The target was an EthD family reductase from Actinomycetota.

Target sequence: MEDAVIKRLTMWHVKDAVSREEALRHWRNEHADLVRAVPGLRGYVQDHCMASPEGGGIPYTGLGEVWFDSFDAAATATQTPEWSTVISDASTFMNLETVVAAWADEHRIIEPN

Starting minibinder sequence: RDFVKKIPGLKGHKEIKAFAREVIRELPDPKERERALEEVRKATRSADRRAMLVLIDFADYFIAIISE

This is the structural model for those sequences.
């Protein structure tokens, strides 16, 4: 079976008790440092949502993107205590009821510059 | 315990999260909860691709809920 790079997408909204600004600052700084400690990740990107193109409220605060070399690499990385720490930290500022995750096969049609 | 056998039948994110809450409710002893998570981790190495990804997501939600 071909080993394609796979990506986990995680969309989340901030807890009611935490301000959007505070959550995004923590996510970019303290949370990201925890992610850096996870072995075997091939990439990590945070999308800090700014506005809805349709106007109105922002339905999600952030979209995280994590790359792995394979399903086996993902299973290995997500079974580390470092990954458990990342998930535990996320629970302090993410409203878990809003979290939606997906595994994706990424196709880069036009590379960002 | 047979909860791992039910995980491959979970079809989506919402169902996986609800199942994690149910397992935690069914196992009131913290040590039993930690052992249940360890069983999930062991099972992911032997599962097929789709079951493996479901088990990974289950473990993530399980950890998040018990860390609350």
């Amino acid at each position: 079976m071909e080993d394609a790079v796979i990506k986990r997408l995680t969309m989340w909204h901030v807890k009611d008790a935490v301000s959007r600004e505070e959550a995004l600052r923590h996510w970019r700084n303290e949370h990201a440092d925890l992610v850096r400690a996870v072995p075997g990740l091939r990439g990590y990107v945070q999308d800090h949502c700014m506005a809805s193109p349709e106007g109105g409220g922002i339905p999600y605060t952030g979209l995280g993107e994590v790359w792995f070399d394979s399903f086996d690499a993902a299973a290995t990385a997500t079974q580390t205590p470092e990954w458990s720490t990342v998930i535990s930290d996320a629970s302090t500022f993410m409203n878990l009821e809003t979290v939606v995750a997906a595994w994706a096969d990424e196709h880069r049609i036009i590379e960002p510059n | 315990r047979d909860f791992v056998k039910k995980i491959p039948g979970l079809k989506g994110h919402k169902e996986i999260k609800a199942f994690a809450r149910e397992v935690i409710r069914e196992l009131p002893d913290p040590k039993e909860r930690e052992r249940a998570l360890e069983e999930v981790r062991k099972a992911t190495r032997s599962a097929d691709r789709r079951a493996m990804l479901v088990l990974i997501d289950f473990a993530d939600y399980f950890i998040a809920i018990i860390s609350e």

All structures and binding outcomes here were computed, and none was measured experimentally.

The first variant made Ile56Leu/Glu68Met in the starting binder, which served as the template. Ile56, in helix 4, rested against the target's Ala74, Ala75, Thr78 and Trp103, while the C-terminal Glu68 grazed its Lys15 and Ser91. In silico, the pair lowered affinity sharply, and it was dropped. No reliable binding mode emerged. Leucine branches differently from isoleucine and may have fitted that patch poorly.

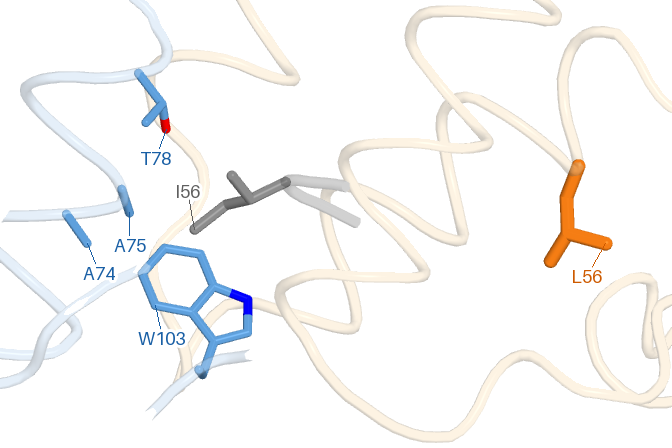
Ile56Leu overlaid on the template pose near target Ala74, Ala75, Thr78 and Trp103, with the old side chain gray, the new one orange and target residues blue. In every panel, a dashed line is a polar contact in that particular model; only those that persist from model to model count as bonds in the text.

Arg21His/Asp57Val changed two salt-bridging residues: Arg21 in helix 2 paired with target Glu97, and Asp57 in helix 4 with target Arg8. With these mutations, binding was predicted to be much poorer, so the template stood. The binder could not be placed with confidence, plausibly because neither valine nor a mostly neutral histidine could sustain those charge pairs.

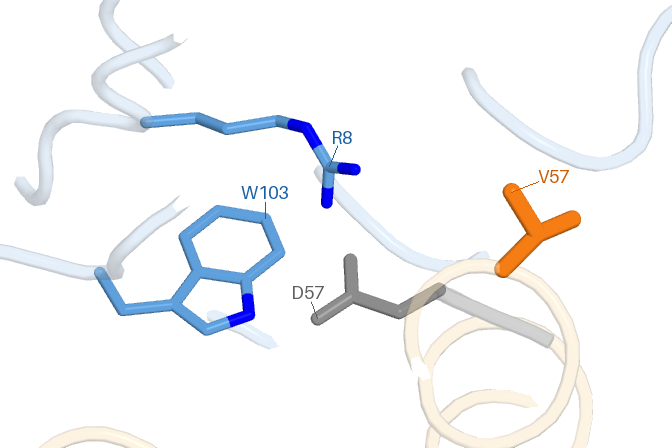
Asp57Val beside target Arg8 and Trp103.

Leu53Tyr/Asp57Ala altered helix 4, where Leu53 lay against target Phe71 and Trp103 and Asp57 bridged to target Arg8. In the model, this rendered the binder far less sticky, and neither mutation was kept. The bound arrangement was uncertain. Losing the carboxylate was again a possible cause, as was the bulk of tyrosine.

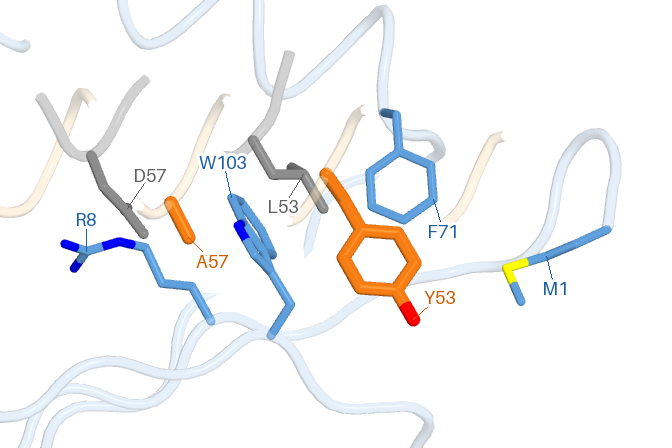
Leu53Tyr/Asp57Ala with target Met1, Arg8, Phe71 and Trp103.

Lys17Arg/Arg21Lys exchanged two basic residues in helix 2. Lys17 had hydrogen-bonded to the backbone of target Leu96 and Glu97, and Arg21 had paired with that glutamate's side chain. Computed affinity fell steeply, leaving the template unchanged. No dependable complex was found even though charge was conserved, suggesting that side-chain length or shape mattered at one or both sites.

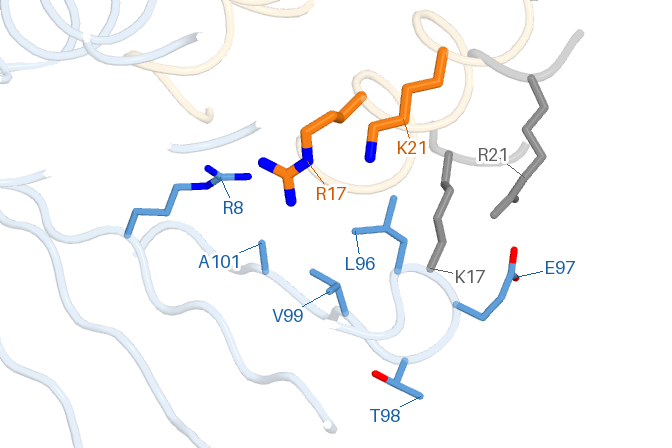
Lys17Arg/Arg21Lys overlaid on the template pose near target Leu96, Glu97 and Val99.

Ile65Phe/Ser67Asn lay at the end of helix 4. Ile65 only brushed target Leu96, whereas Ser67 touched and hydrogen-bonded to target Ser88. Once both were changed, binding was expected to be far weaker, and the variant was discarded. Its placement was unresolved. Asparagine may have been too long for the serine's hydrogen bond, or phenylalanine too large for its site.

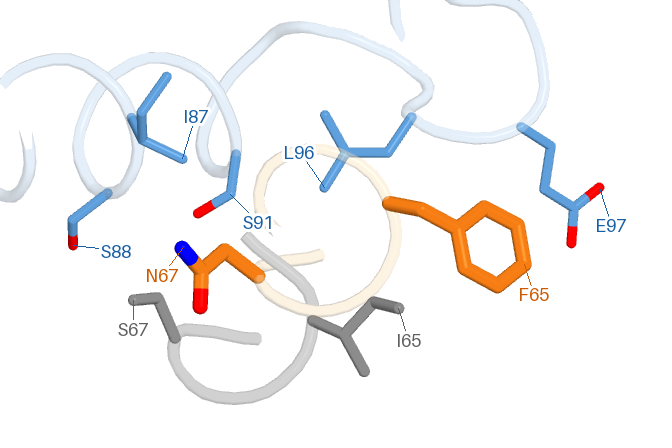
Ile65Phe/Ser67Asn near target Ile87, Ser88, Ser91 and Leu96.

Arg1Glu/His13Asp introduced two acids. The N-terminal Arg1 had no lasting target contact, while His13 in helix 2 bonded to the backbone of target Val99 and leaned on Val100. The modelled binder became much less sticky, and the template was retained. There was no trustworthy pose. Aspartate might have been costly to bury against backbone and a nonpolar side chain.

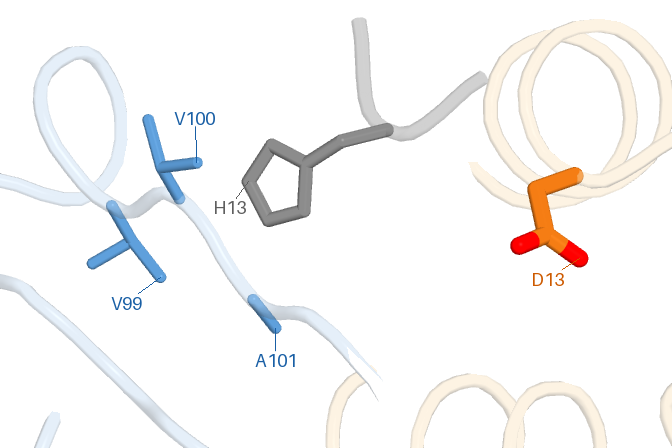
His13Asp overlaid on the template pose beside target Val99, Val100 and Ala101.

Ile63Arg/Glu68Trp replaced Ile63, which sat in helix 4 against target Ser84 and Ile87, and the lightly engaged terminal glutamate. In silico, affinity dropped greatly, and the pair was set aside. No clear docking geometry resulted. A long, charged arginine probably made a poor neighbour for the target's nonpolar Ile87, though tryptophan could have contributed.

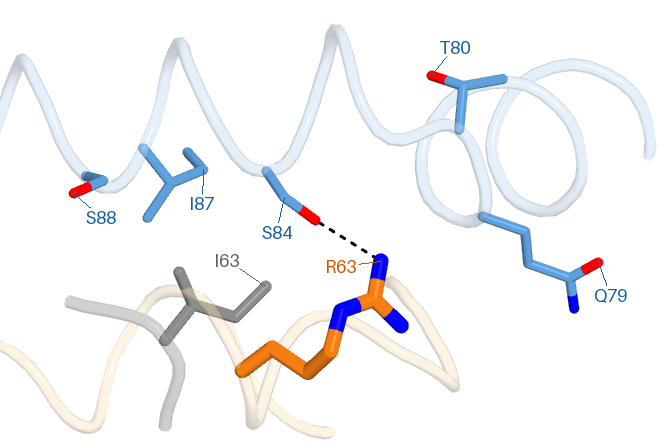
Ile63Arg near target Ser84, Ile87 and Ser88.

Ala64Lys/Glu68Gln changed the same terminal residue along with Ala64 in helix 4, whose methyl group met target Leu96. With this pair, predicted binding was much poorer, and the template stayed. The complex was poorly defined, perhaps because lysine brought length and charge into a close nonpolar contact.

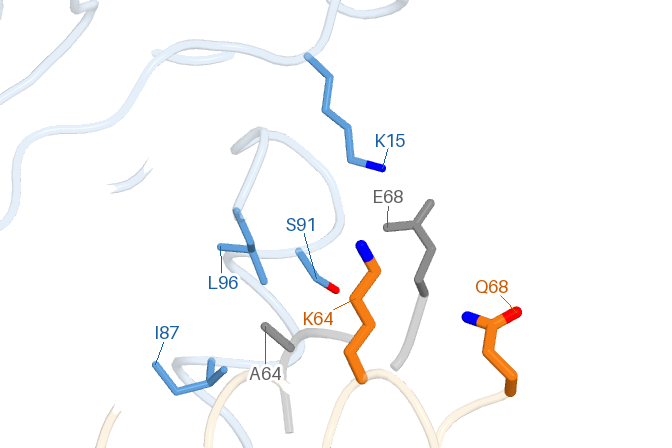
Ala64Lys/Glu68Gln with target Lys15, Ile87, Ser91 and Leu96.

Ala64Ile/Glu68Phe put larger hydrophobic residues at those two positions, the first facing target Leu96 and the second near target Lys15 and Ser91. The prediction showed a far less sticky binder, which was not kept. It had no convincing bound position. Both substitutions for Ala64 were consistent with limited room there, but both came with the loss of Glu68.

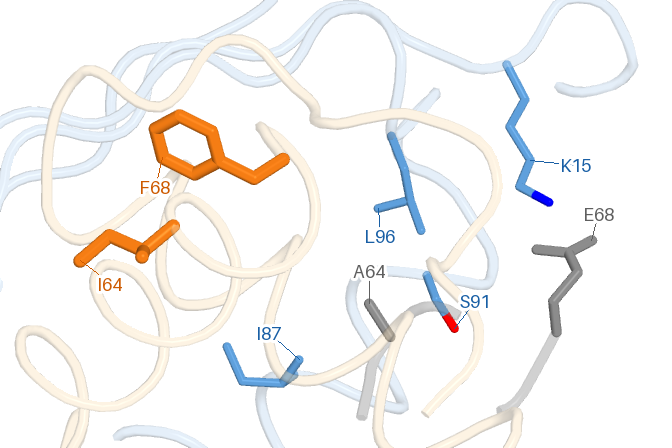
Ala64Ile/Glu68Phe overlaid on the template pose near target Lys15, Ile87, Ser91 and Leu96.

Ile63Val/Glu68His trimmed one carbon from the side chain touching target Ser84 and Ile87, and placed histidine at the terminus. Calculated affinity was much lower, so the template held. No binding mode could be trusted. Valine may have fallen short of the target, but every variant lacking Glu68 had fared badly, so that glutamate may have mattered more than its faint contacts implied.

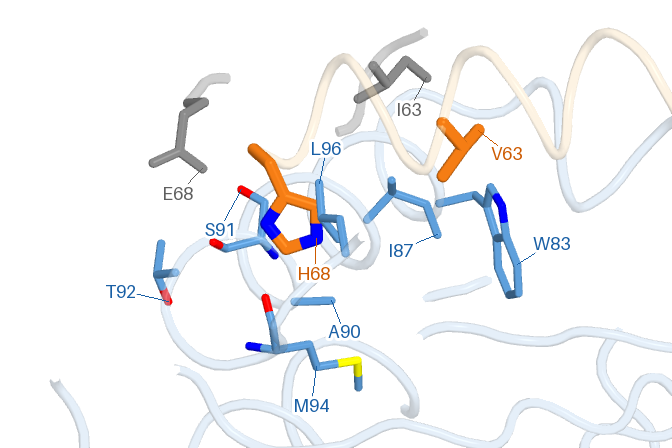
Ile63Val/Glu68His overlaid on the template pose near target Trp83, Ile87, Ser91 and Leu96.

Arg35Glu/Tyr61Phe changed Arg35 in helix 3, which had no persistent target contact, and Tyr61 in helix 4, which skimmed target Val99 and Ala101. With these mutations, binding was predicted to be better, and the variant became the template. Phe61 settled against target Leu96 and Val99, and binder Arg45 gained a hydrogen bond to target Gln79. Binder His13 lost its contacts with target Val99 and Val100, and binder Asp60 no longer packed against target Trp83. Removing the hydroxyl plausibly suited the ring to a nonpolar patch. Glu35 still made no steady contact, but an effect of its charge could not be excluded.

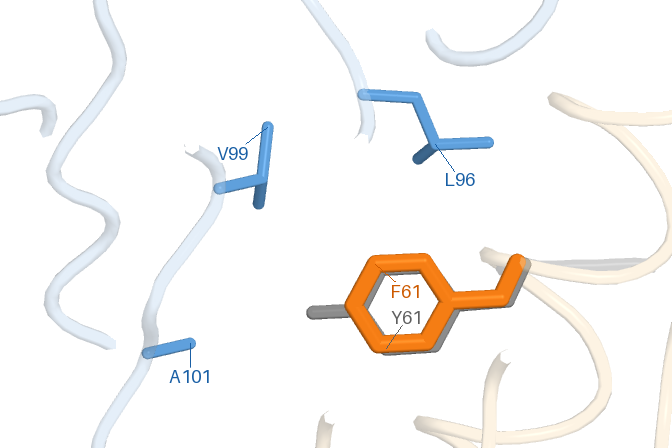
Tyr61Phe with target Leu96, Val99 and Ala101.

Asp57Ala/Glu68Trp was made in this new template, where Asp57 bridged to target Arg8 and both touched and hydrogen-bonded to Trp103. Glu68 grazed target Ser91 and Leu96. In silico, the pair reduced affinity severely, and it was dropped. The binder found no reliable placement, possibly because alanine could supply neither of the aspartate's polar interactions.

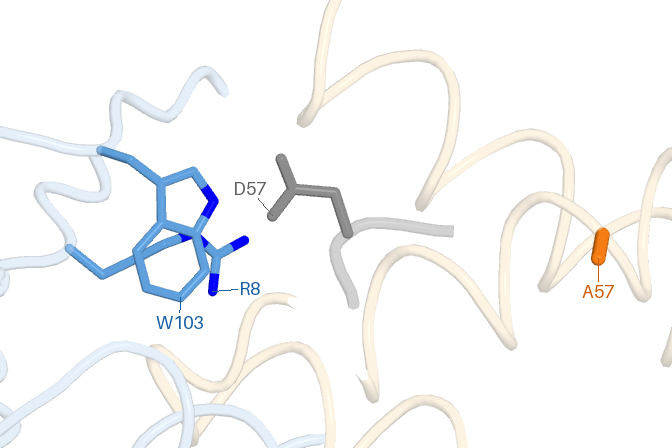
Asp57Ala overlaid on the template pose beside target Arg8 and Trp103.

Arg49Phe/Leu53Tyr added two aromatic rings to helix 4. Both original residues rested on target Phe71, and Leu53 also met target Trp103. In the model, the binder became far less sticky, and the template was kept. Phe49 and Tyr53 retained those same partners, so the contacts did not explain the decline.

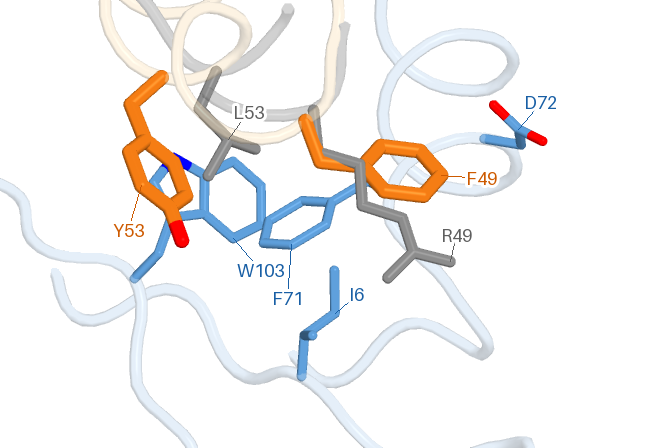
Arg49Phe/Leu53Tyr with target Ile6, Phe71, Asp72 and Trp103.

Arg41Tyr/Leu53Phe changed that leucine together with Arg41 in helix 3. The arginine lay against target Gln79, bonded to it through the binder backbone, and also hydrogen-bonded to target Ser84. With both replaced, binding was expected to be much poorer, and neither mutation was carried forward. Phe53 still met target Phe71 and Trp103, but Tyr41 made no stable contact. Binder Arg45 lost its bond to target Gln79, while binder Asp60 regained packing against target Trp83. Losing the polar links from helix 3 was a plausible cause, although a ring at position 53 may also have been unfavorable.

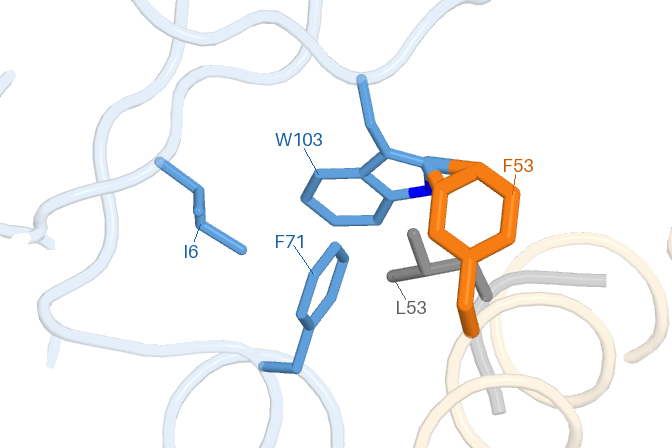
Leu53Phe with target Ile6, Phe71 and Trp103.

Lys17Tyr/Thr44Ser replaced Lys17, which now bonded to the backbone of target Leu96, Glu97 and Val99, and Thr44 in helix 3, which just reached target Ala75 and Gln79. Computed affinity fell markedly, and the template remained. The pose was uncertain. Tyrosine probably could not imitate a lysine ammonium group, which can donate hydrogen bonds to several carbonyls at once.

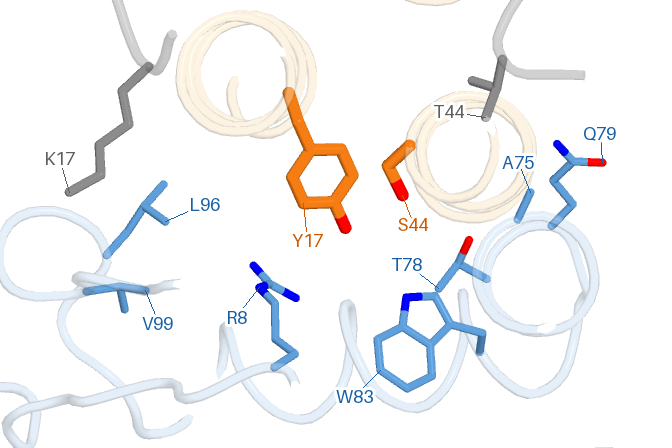
Lys17Tyr/Thr44Ser overlaid on the template pose near target Ala75, Gln79, Leu96 and Val99.

Asp57His/Phe61His placed histidines where Asp57 engaged target Arg8 and Trp103 and where Phe61 covered target Leu96 and Val99. With these mutations, predicted binding was far weaker, and the variant was discarded. No well-defined complex emerged. Histidine offers neither aspartate's negative charge nor phenylalanine's nonpolar surface, and either loss could have been responsible.

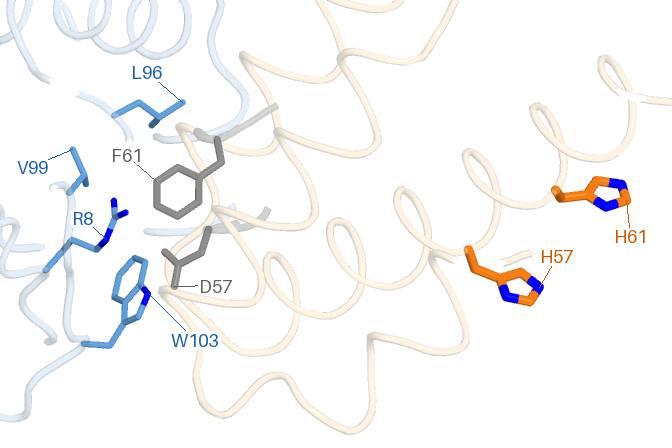
Asp57His/Phe61His overlaid on the template pose near target Arg8, Leu96, Val99 and Trp103.

His13Asn/Thr44Ile changed His13, which in this template touched target Ala101 and bonded to its backbone, and Thr44, with its faint contact to target Ala75 and Gln79. In the model, the pair rendered the binder stickier, and both mutations were kept. Asn13 preserved the backbone bond and lay against target Val100 as well as Ala101. Ile44 packed against target Ala75 and Gln79, although binder Arg41 lost its backbone bond to that glutamine. Isoleucine likely filled space that threonine left open, and a neutral amide may have suited the target strand better than the aspartate tried earlier. Neither mutation was tested alone.

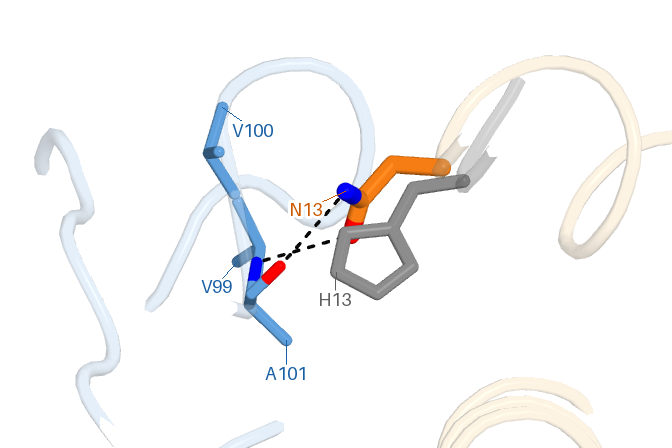
His13Asn beside target Val99, Val100 and Ala101.

This variant was the best overall. It carried His13Asn/Arg35Glu/Thr44Ile/Tyr61Phe, had a confidently modelled interface, and was predicted to bind far better than the starting design.

Final sequence: RDFVKKIPGLKGNKEIKAFAREVIRELPDPKEREEALEEVRKAIRSADRRAMLVLIDFADFFIAIISE

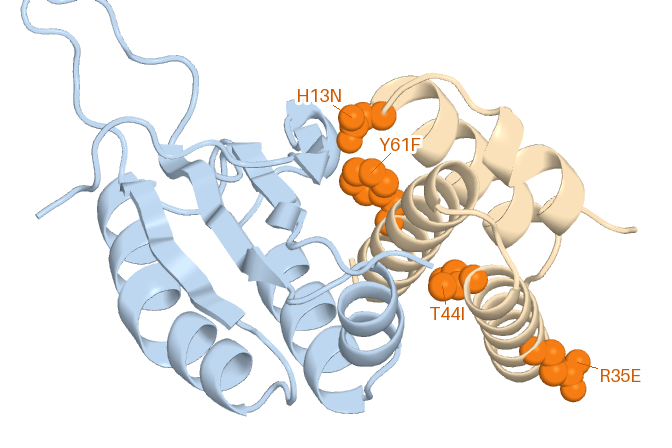
The final complex, with the target pale blue, the binder pale orange and the side chains of His13Asn/Arg35Glu/Thr44Ile/Tyr61Phe as orange spheres.

For this target, the predictions favored a binder whose helix 4 combined nonpolar packing with two acids. Binder Met52, Leu53 and Ile56 covered the target's Phe71, Ala75, Thr78 and Trp103, while binder Phe61, Ile63 and a small Ala64 met its Val99, Ile87 and Leu96. Between these patches, binder Asp57 and Asp60 paired with target Arg8 and hydrogen-bonded to its Trp103 and Trp83, respectively. Binder Ser67 added a bond to target Ser88.

The flanking helices supplied mostly polar contacts. In helix 2, the predictions favored a neutral Asn13 and a charged Lys17 against the target backbone, with Arg21 opposite target Glu97. In helix 3, they favored a nonpolar Ile44 beside Arg41 and Arg45, which bonded to target Ser84 and Gln79.

The predictions disfavored variants that removed the binder's Asp57 or Glu68, replaced its Lys17, Arg21 or Arg41, put a ring at position 53, enlarged Ala64, or reshaped Ile56 or Ile63, even conservatively. Because mutations always came in pairs, each of these cautions remained an inference. Both predicted gains included giving a weakly touching position a more hydrophobic side chain while leaving the salt bridges in place.